# Reading a nanobody interface with a sigma-70 region 4 domain

The surface covered by this nanobody is a patch of helices and adjoining loops, where leucines, a valine and a tyrosine lie among arginines and exposed backbone. It belongs to the target, an RNA polymerase sigma-70 region 4 domain-containing protein from *Streptomyces carminius*. Nothing here is measured in a lab: a model predicts every structure and judges every outcome.

Target sequence: MPAAYAAFCAPRRDVYTRYVAVRLGCRQLGEELAQAALGDLAMVWSEALQSASPAALAWNLLRSRIAARSSCSRGKGLHRVLPADQADALTLRYRVGVPLGQAADLLGISDREMAALVRTALRGLTDPACIS

Starting nanobody: QVQLQESGGGLVQAGGSLRLSCAASGSNFRIDSAGWYRQAPGKEREFVAAIARGGITLYADSVKGRFTISRDNAKNTVYLQMNSLKPEDTAVYYCAVRLRRPSSSGYWGQGTQVTVSS

This is the structural model for those sequences.
């Protein structure tokens, strides 16, 4: 595989594993699905490099592997009660515990977009609604 | 009618501990999710901790490892155990709860002062 693919995957393998382990409650599934998603990325690496965001494409491959493995696509915790993007943002930031910039890079969005996504997710979870 | 009563605040030395409580009255309602926010003088209100459906807990980076959110569904009460307190934790702490309803509406407590002296 190209050196660029290896450099892309190296920092992501552990955090993909941790995200899946937290989301599905199983470290072994974390390792399995992270490896599978990065393997899927290898098959489409040329297309990923031509895309708007290789990081976002890789993240969507991870989501696809989770969905295909789980017979209940709702999952547990935050993904049961929040839209997927919002649940991912809170899971990465507060359950996995990665910094905001790293979480943004993983999802293939800007830091500003990630900060807004986190604020919206927290509001939808615990904060009272808008002014009324 | 839902009323939130916060308690447990006060003055404590740095390194000390406090436990905040937020009790929801209204026996026909059950807390779906809850959180704690804080506001120091001259600053915006900031997220501290949350507990969601299914017992999932979230913590702001500044409090992770020191604070623990929990709930007692039988008492409709949410707790924030605050250990290893620092002067930077000085703020008014507010609980926020969402009840098991279709609405996205929530309720704020009145706030309880926490002061950590050095």
């Amino acid at each position: 595989m190209p050196a660029a693919y290896a450099a892309f995957c190296a920092p992501r393998r552990d955090v993909y594993t941790r995200y899946v382990a937290v989301r599905l409650g199983c470290r072994q599934l974390g390792e399995e699905l992270a490896q599978a998603a990065l393997g899927d990325l290898a098959m489409v690496w040329s297309e990923a490099l031509q895309s708007a965001s290789p990081a976002a494409l890789a993240w969507n491959l991870l989501r696809s592997r989770i969905a295909a493995r789980s017979s209940c696509s709702r999952g547990k915790g935050l993904h049961r009660v929040l839209p997927a993007d919002q649940a991912d943002a809170l899971t990465l930031r507060y359950r996995v515990g990665v910094p905001l910039g790293q979480a943004a890079d993983l999802l293939g969005i800007s830091d500003r977009e990630m900060a807004a996504l986190v604020r919206t997710a927290l509001r939808g979870l615990t904060d009272p609604a808008c002014i009324s | 009618q839902v009323q939130l009563q916060e308690s447990g605040g006060g003055l404590v030395q740095a390194g000390g501990s406090l436990r905040l409580s937020c009790a929801a009255s209204g026996s026909n309602f059950r807390i779906d999710s809850a959180g704690w926010y804080r506001q120091a003088p001259g600053k915006e209100r900031e997220f501290v901790a949350a507990i969601a459906r299914g017992g999932i807990t979230l913590y702001a980076d500044s409090v992770k490892g020191r604070f623990t959110i929990s709930r007692d569904n039988a008492k409709n009460t949410v707790y924030l155990q605050m250990n290893s307190l620092k002067p930077e934790d000085t703020a008014v702490y507010y609980c926020a709860v969402r009840l098991r309803r279709p609405s996205s509406s929530g309720y704020w407590g009145q706030g309880t002062q926490v002061t950590v002296s050095s």

With each chain numbered sequentially, not by an antibody scheme, the binder's Phe47 and Leu58 cover a hydrophobic patch around target Tyr94. Binder Asp61 forms a salt bridge with target Arg93, and binder Tyr37 hydrogen-bonds to target Thr126. The binder's Ser33 and Arg98 hydrogen-bond to the target backbone at Leu125 and Gly124, respectively.

Each round makes one mutation in the template, meaning the best design so far.

## CDR3 beside the target's C-terminal loop

Round 1 puts proline in place of the binder's Gly106, a CDR3 residue that only grazes target Pro128. The model says this weakens the interface, so the starting design remains the template. The variant cannot be placed with confidence, leaving no contacts to interpret. One possibility is that the loop needs a backbone shape that glycine allows and proline's ring forbids.

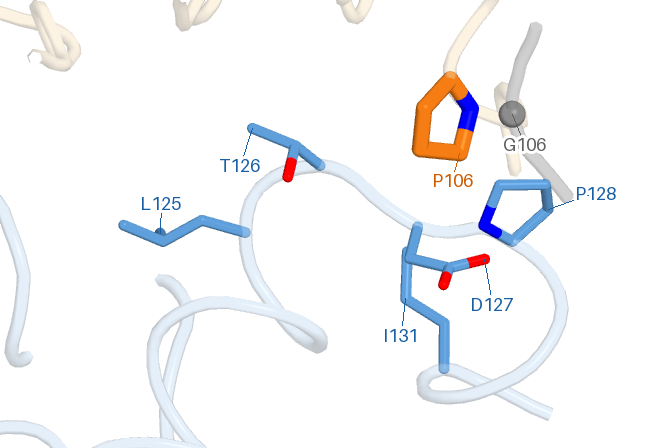
Proline (orange) in place of binder Gly106 (gray), with target Leu125 through Pro128 and Ile131 in blue. Here and below, any dashes link polar atoms that lie close in one sampled model; the text goes by what most predictions agree on, which may be fewer bonds.

Round 2 tries proline in place of the binder's neighboring Ser105, which has no consistent contact with the target. In the prediction, this mutant looks like a wash, and the template is unchanged. Proline finds no lasting partner either. The same backbone restraint can evidently have different effects just one residue apart.

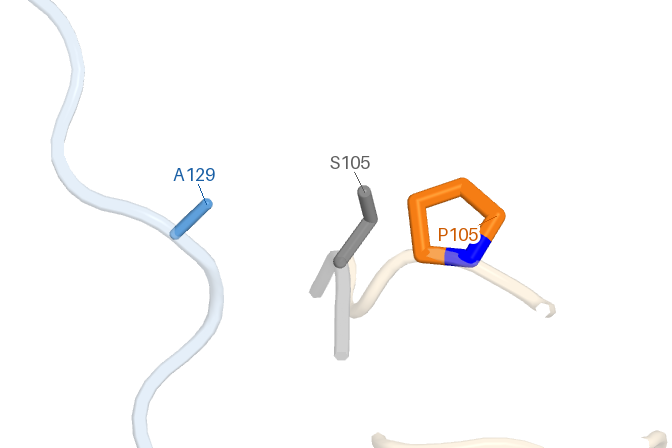
Proline in place of binder Ser105, with target Ala129.

Round 3 puts tyrosine in place of the same unengaged Ser105. Following this mutation, the complex is predicted to be about equally stable, so serine stays. The tyrosine brushes target Ile131, and binder Ala96 comes to rest against target Pro128, but neither contact appears to count for much.

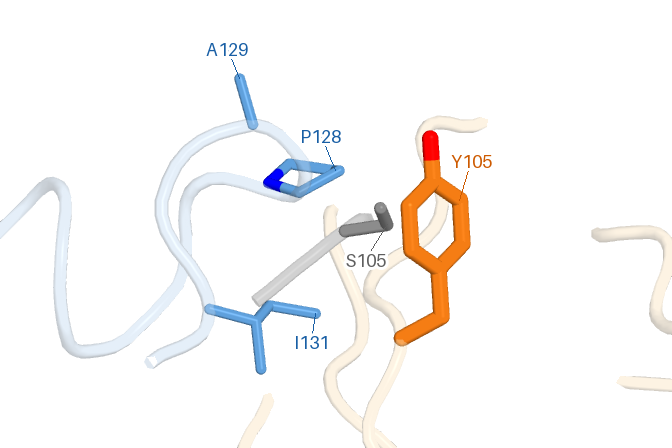
Tyrosine in place of binder Ser105, with target Pro128, Ala129 and Ile131.

## The rim of the interface in CDR2 and CDR3

Round 4 places histidine in place of the binder's Tyr59, a CDR2 residue in glancing contact with target Tyr94. This variant is predicted to bind more avidly than the template, and it becomes the new template.

His59 touches target Tyr94 just as lightly. Binder Ala96 gains packing against target Pro128, but that also happens in round 3 without benefit, so the contacts do not explain the improvement.

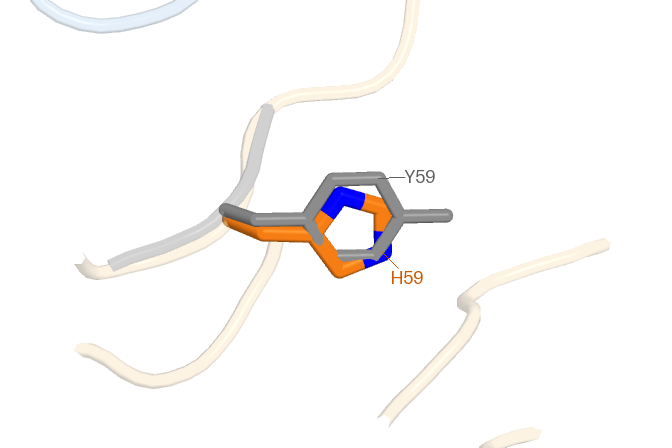
Histidine in place of binder Tyr59, with no target residue near enough to be drawn.

Round 5 makes the same exchange in CDR3, with histidine in place of the binder's Tyr107, which skims target Pro128. Against this target, the variant is modelled as about as good a binder as the template, and it is not carried forward. The histidine keeps no regular contact, suggesting that the tyrosine's light touch contributes little.

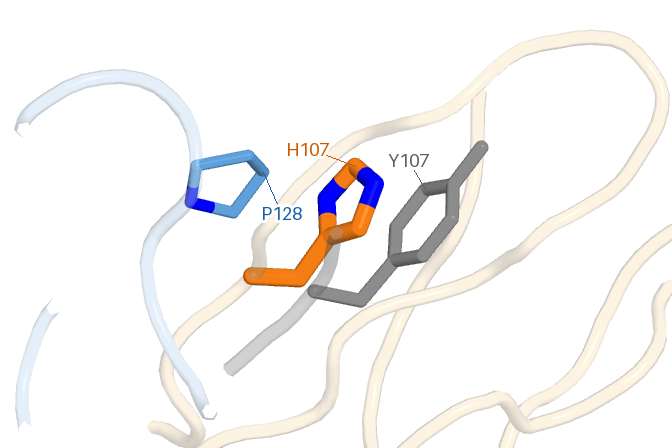
Histidine in place of binder Tyr107, with target Pro128.

Round 6 tests threonine in place of the binder's Ser105, which in this template just reaches target Ile131. The model says the interface holds about as well as before, and serine is retained. The faint contact disappears at no evident cost, as one would expect of a peripheral position.

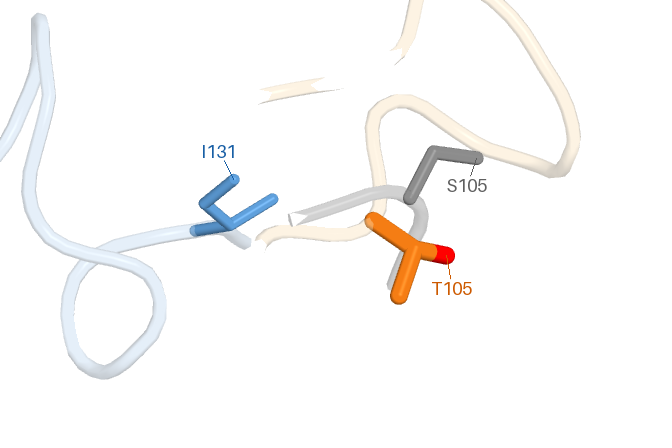
Threonine in place of binder Ser105, with target Ile131.

## CDR2 against the target's helices

Round 7 puts proline in place of the binder's Arg53, a CDR2 residue whose positive charge sits close to that of target Arg80. This mutant looks like an improvement in the model, and the template now carries both His59 and Pro53.

The proline lies against target Arg80 and Val81. Elsewhere, binder Ala96 shifts from target Pro128 to Thr126, and binder Trp108 loses its packing on target Pro128. The likely gain is that a compact nonpolar ring fits this spot while removing a repulsion between like charges. Proline may also steady the loop.

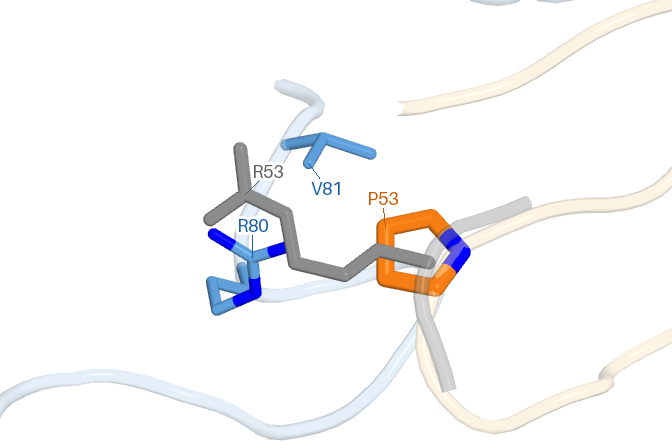
Proline in place of binder Arg53, with target Arg80 and Val81.

Round 8 tries tyrosine in place of the binder's Leu58, which nestles from CDR2 against target Leu90, Tyr94 and Arg95. Following this mutation, the predicted complex is far less stable, and leucine stays.

The tyrosine still meets target Leu90 and Tyr94, and trades target Arg95 for Leu122 and Leu125. Binder Phe47 loses its packing on target Tyr94, and binder Trp108 loses a hydrogen bond to target Asp127. New packing of binder Arg98 on target Ile131 and of binder Trp108 on target Pro128 does not compensate. The larger ring probably disturbs a patch that already fits closely, so reaching additional residues need not help.

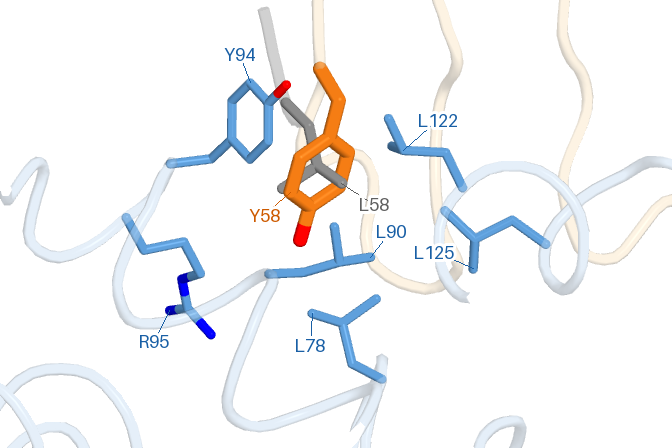
Tyrosine in place of binder Leu58, with target Leu78, Leu90, Tyr94, Arg95, Leu122 and Leu125.

Round 9 puts tyrosine in place of the binder's Pro53, which rests on target Arg80 and Val81. This variant is expected to bind far less avidly than the template and is set aside. The tyrosine hydrogen-bonds to target Arg80 and lies against it, but no longer covers target Val81. The new bond apparently cannot make up for losing proline's fit or its backbone restraint.

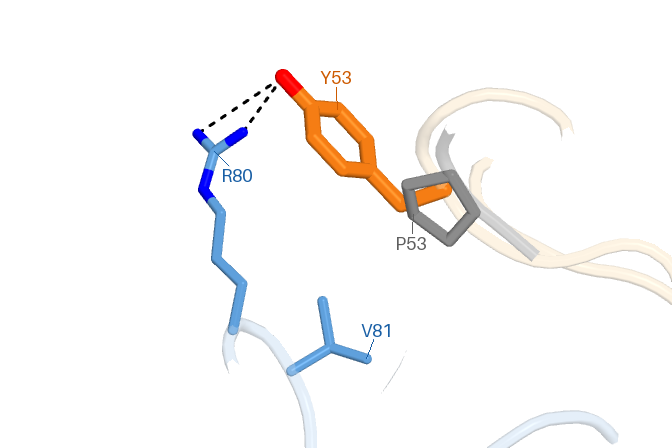
Tyrosine in place of binder Pro53, with target Arg80 and Val81.

## CDR3 where the target's helix meets its tail

Round 10 returns to threonine in place of the binder's Ser105, now in faint contact with target Pro128. The variant is computed to be about as good a binder as the template, which stays as it is. Threonine makes the same marginal contact, so its extra methyl group seems to find nothing useful.

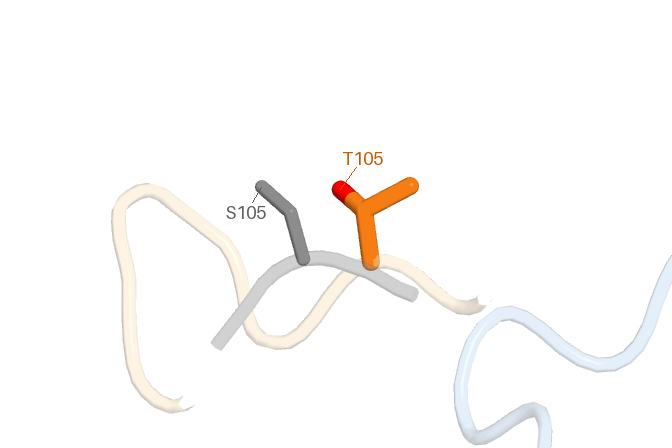
Threonine in place of binder Ser105, with no target residue close enough to show.

Round 11 tries phenylalanine in place of Ser105, again starting from that light touch on target Pro128. The model says this leaves the interface about as strong, and the mutation is not kept. The ring only grazes target Pro128, while binder Leu58 picks up packing on target Leu78. Position 105 probably lies too far out for its side chain to matter.

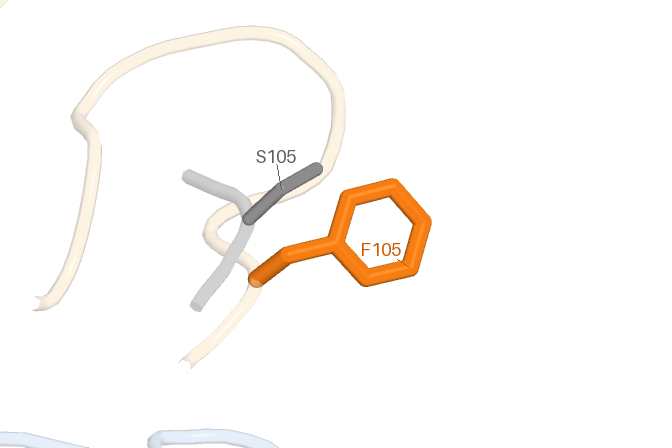
Phenylalanine in place of binder Ser105, with no target residue within drawing range.

Round 12 puts tyrosine in place of the binder's Arg98, a CDR3 residue that hydrogen-bonds to the backbone of target Gly124 and leans on target Pro128. In the prediction, this mutant looks like a step backward, so arginine stays.

The tyrosine loses both contacts and only brushes target Leu125. Backbone carbonyls at the end of a helix often lack partners, and arginine's flexible, positively charged side chain is well suited to them. A rigid ring with one hydroxyl is probably a poor substitute.

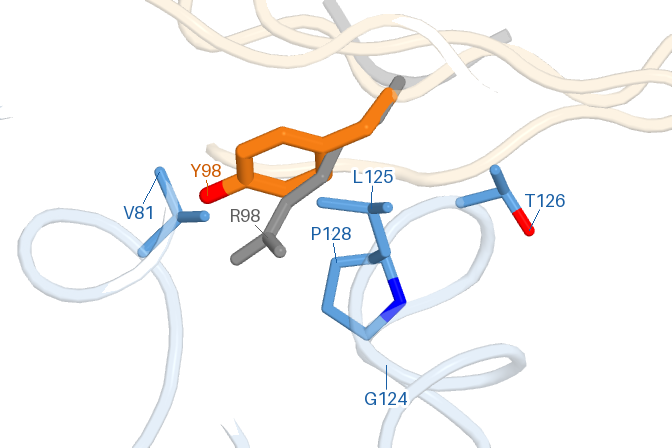
Tyrosine in place of binder Arg98, with target Val81, Gly124, Leu125, Thr126 and Pro128.

## CDR2 near target Gly77 and Arg80

Round 13 tests asparagine in place of the binder's Pro53, the ring seated on target Arg80 and Val81. Following this mutation, the modelled complex is less stable, and proline remains. Asparagine makes only glancing contact with target Gly77 and Arg80, although binder Trp108 regains its packing on target Pro128. Being small and uncharged does not seem sufficient here.

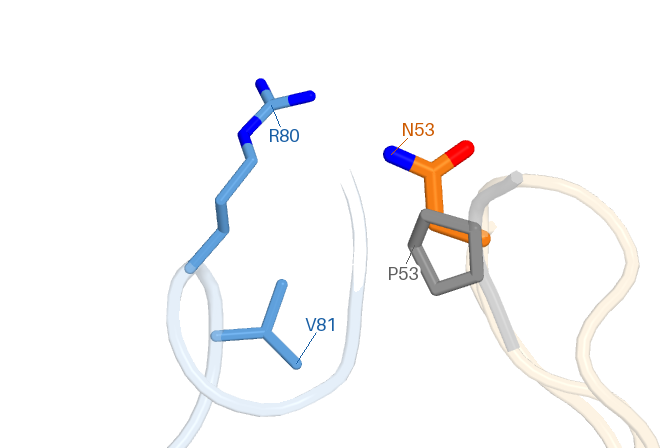
Asparagine in place of binder Pro53, with target Arg80 and Val81.

Round 14 puts methionine in place of Pro53, starting from the same two contacts. This variant is predicted to bind less avidly than the template and is dropped. Methionine lies against target Arg80 but misses Val81. All three replacements for proline lose the valine contact and free the backbone, so either effect could be responsible.

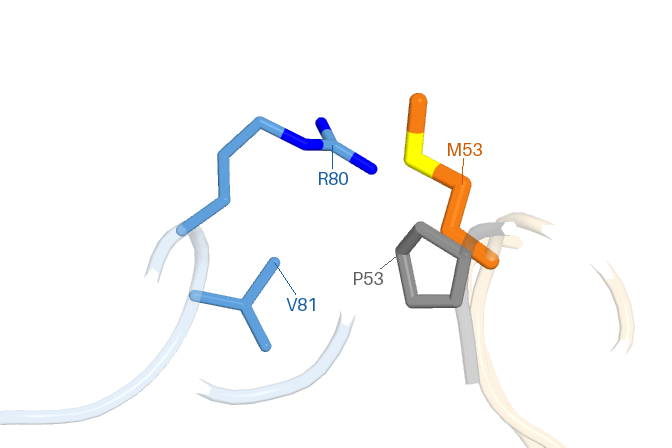
Methionine in place of binder Pro53, with target Arg80 and Val81.

Round 15 tries glutamate in place of the binder's Ile56, a CDR2 residue resting against target Gly77 and Arg95. For this target, the variant is predicted to be a better binder than the template, so Glu56 is carried forward with Pro53 and His59.

Glutamate keeps both packing contacts and adds a hydrogen bond to the backbone of target Gly77. That bond plausibly helps, and the negative charge may suit this arginine-rich surface, though no salt bridge appears. Farther away, binder Ala96 and Trp108 settle on target Pro128, giving up their respective contacts with target Thr126 and Asp127, so the effect may not be purely local.

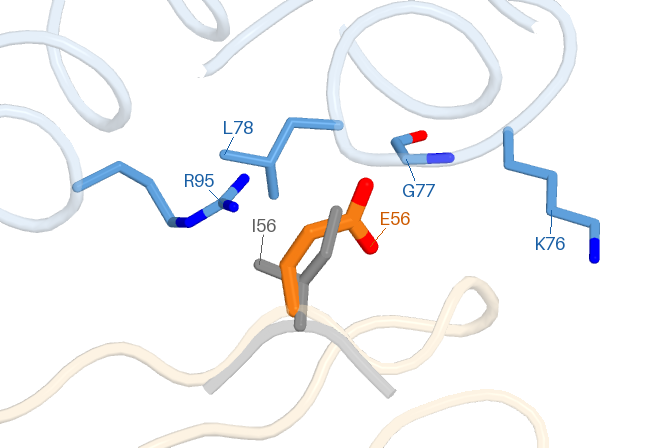
Glutamate in place of binder Ile56, with target Lys76, Gly77, Leu78 and Arg95.

## CDR3 and the target backbone

Round 16 puts leucine in place of the binder's Arg98, which now hydrogen-bonds to the backbone of target Arg123, Gly124 and Asp127 and lies against target Ile131. The model says this greatly weakens the interface, and the template keeps its arginine. Leucine rests on target Pro128, but its side chain cannot form hydrogen bonds. As with tyrosine, losing the bonds to the target backbone is the likely cause.

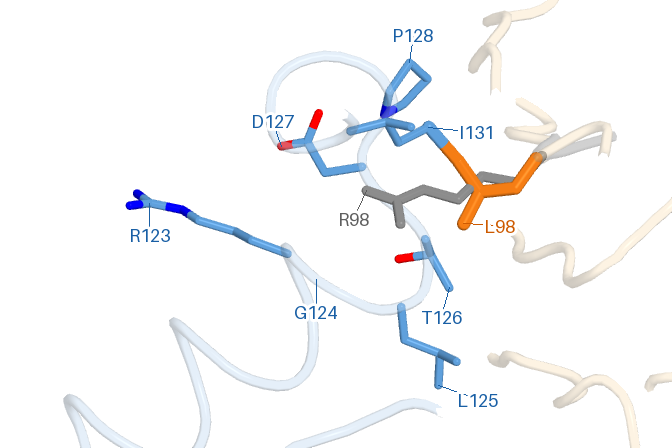
Leucine in place of binder Arg98, with target Arg123 through Pro128 and Ile131.

## The whole interface

The best design is the template from round 15, with proline in place of Arg53, glutamate in place of Ile56 and histidine in place of Tyr59. It is predicted to bind far better than the starting nanobody, with moderate confidence in the modelled interface.

Final nanobody: QVQLQESGGGLVQAGGSLRLSCAASGSNFRIDSAGWYRQAPGKEREFVAAIAPGGETLHADSVKGRFTISRDNAKNTVYLQMNSLKPEDTAVYYCAVRLRRPSSSGYWGQGTQVTVSS

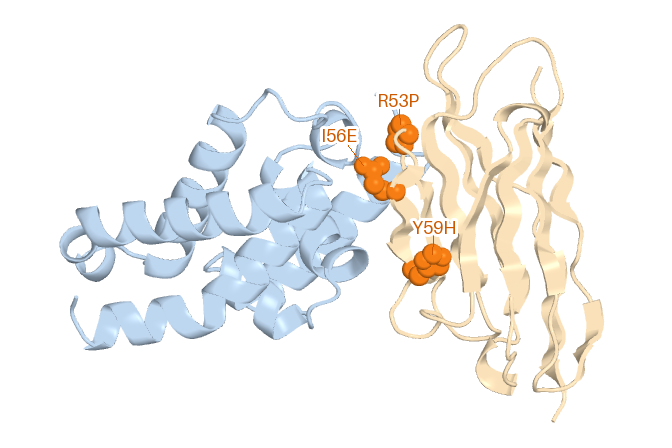
The final complex, with the target in pale blue, the binder in pale orange and its Pro53, Glu56 and His59 side chains as orange spheres.

The predictions favor a binder that combines closely fitting nonpolar side chains with hydrogen bonds to the target's backbone. In CDR3, they favor arginine at position 98, bonding to the backbone around target Gly124. In CDR2, they favor a compact proline at 53 against target Val81, a glutamate at 56 that both packs and accepts a hydrogen bond at target Gly77, and leucine at 58 against target Leu90 and Tyr94. Histidine is preferred to tyrosine at 59, for reasons that remain unclear.

The binder's polar Ser33 and Tyr37, acidic Asp61, and nonpolar Phe47, Ala96 and Trp108 complete the modelled interface, though no round tests them. The mutations tried at binder positions 105 and 107 make little difference. The predictions argue against proline at 106, a bulky tyrosine at 58, exchanging Pro53 for tyrosine, asparagine or methionine, and trading the hydrogen bonds of Arg98 for an aromatic or aliphatic side chain.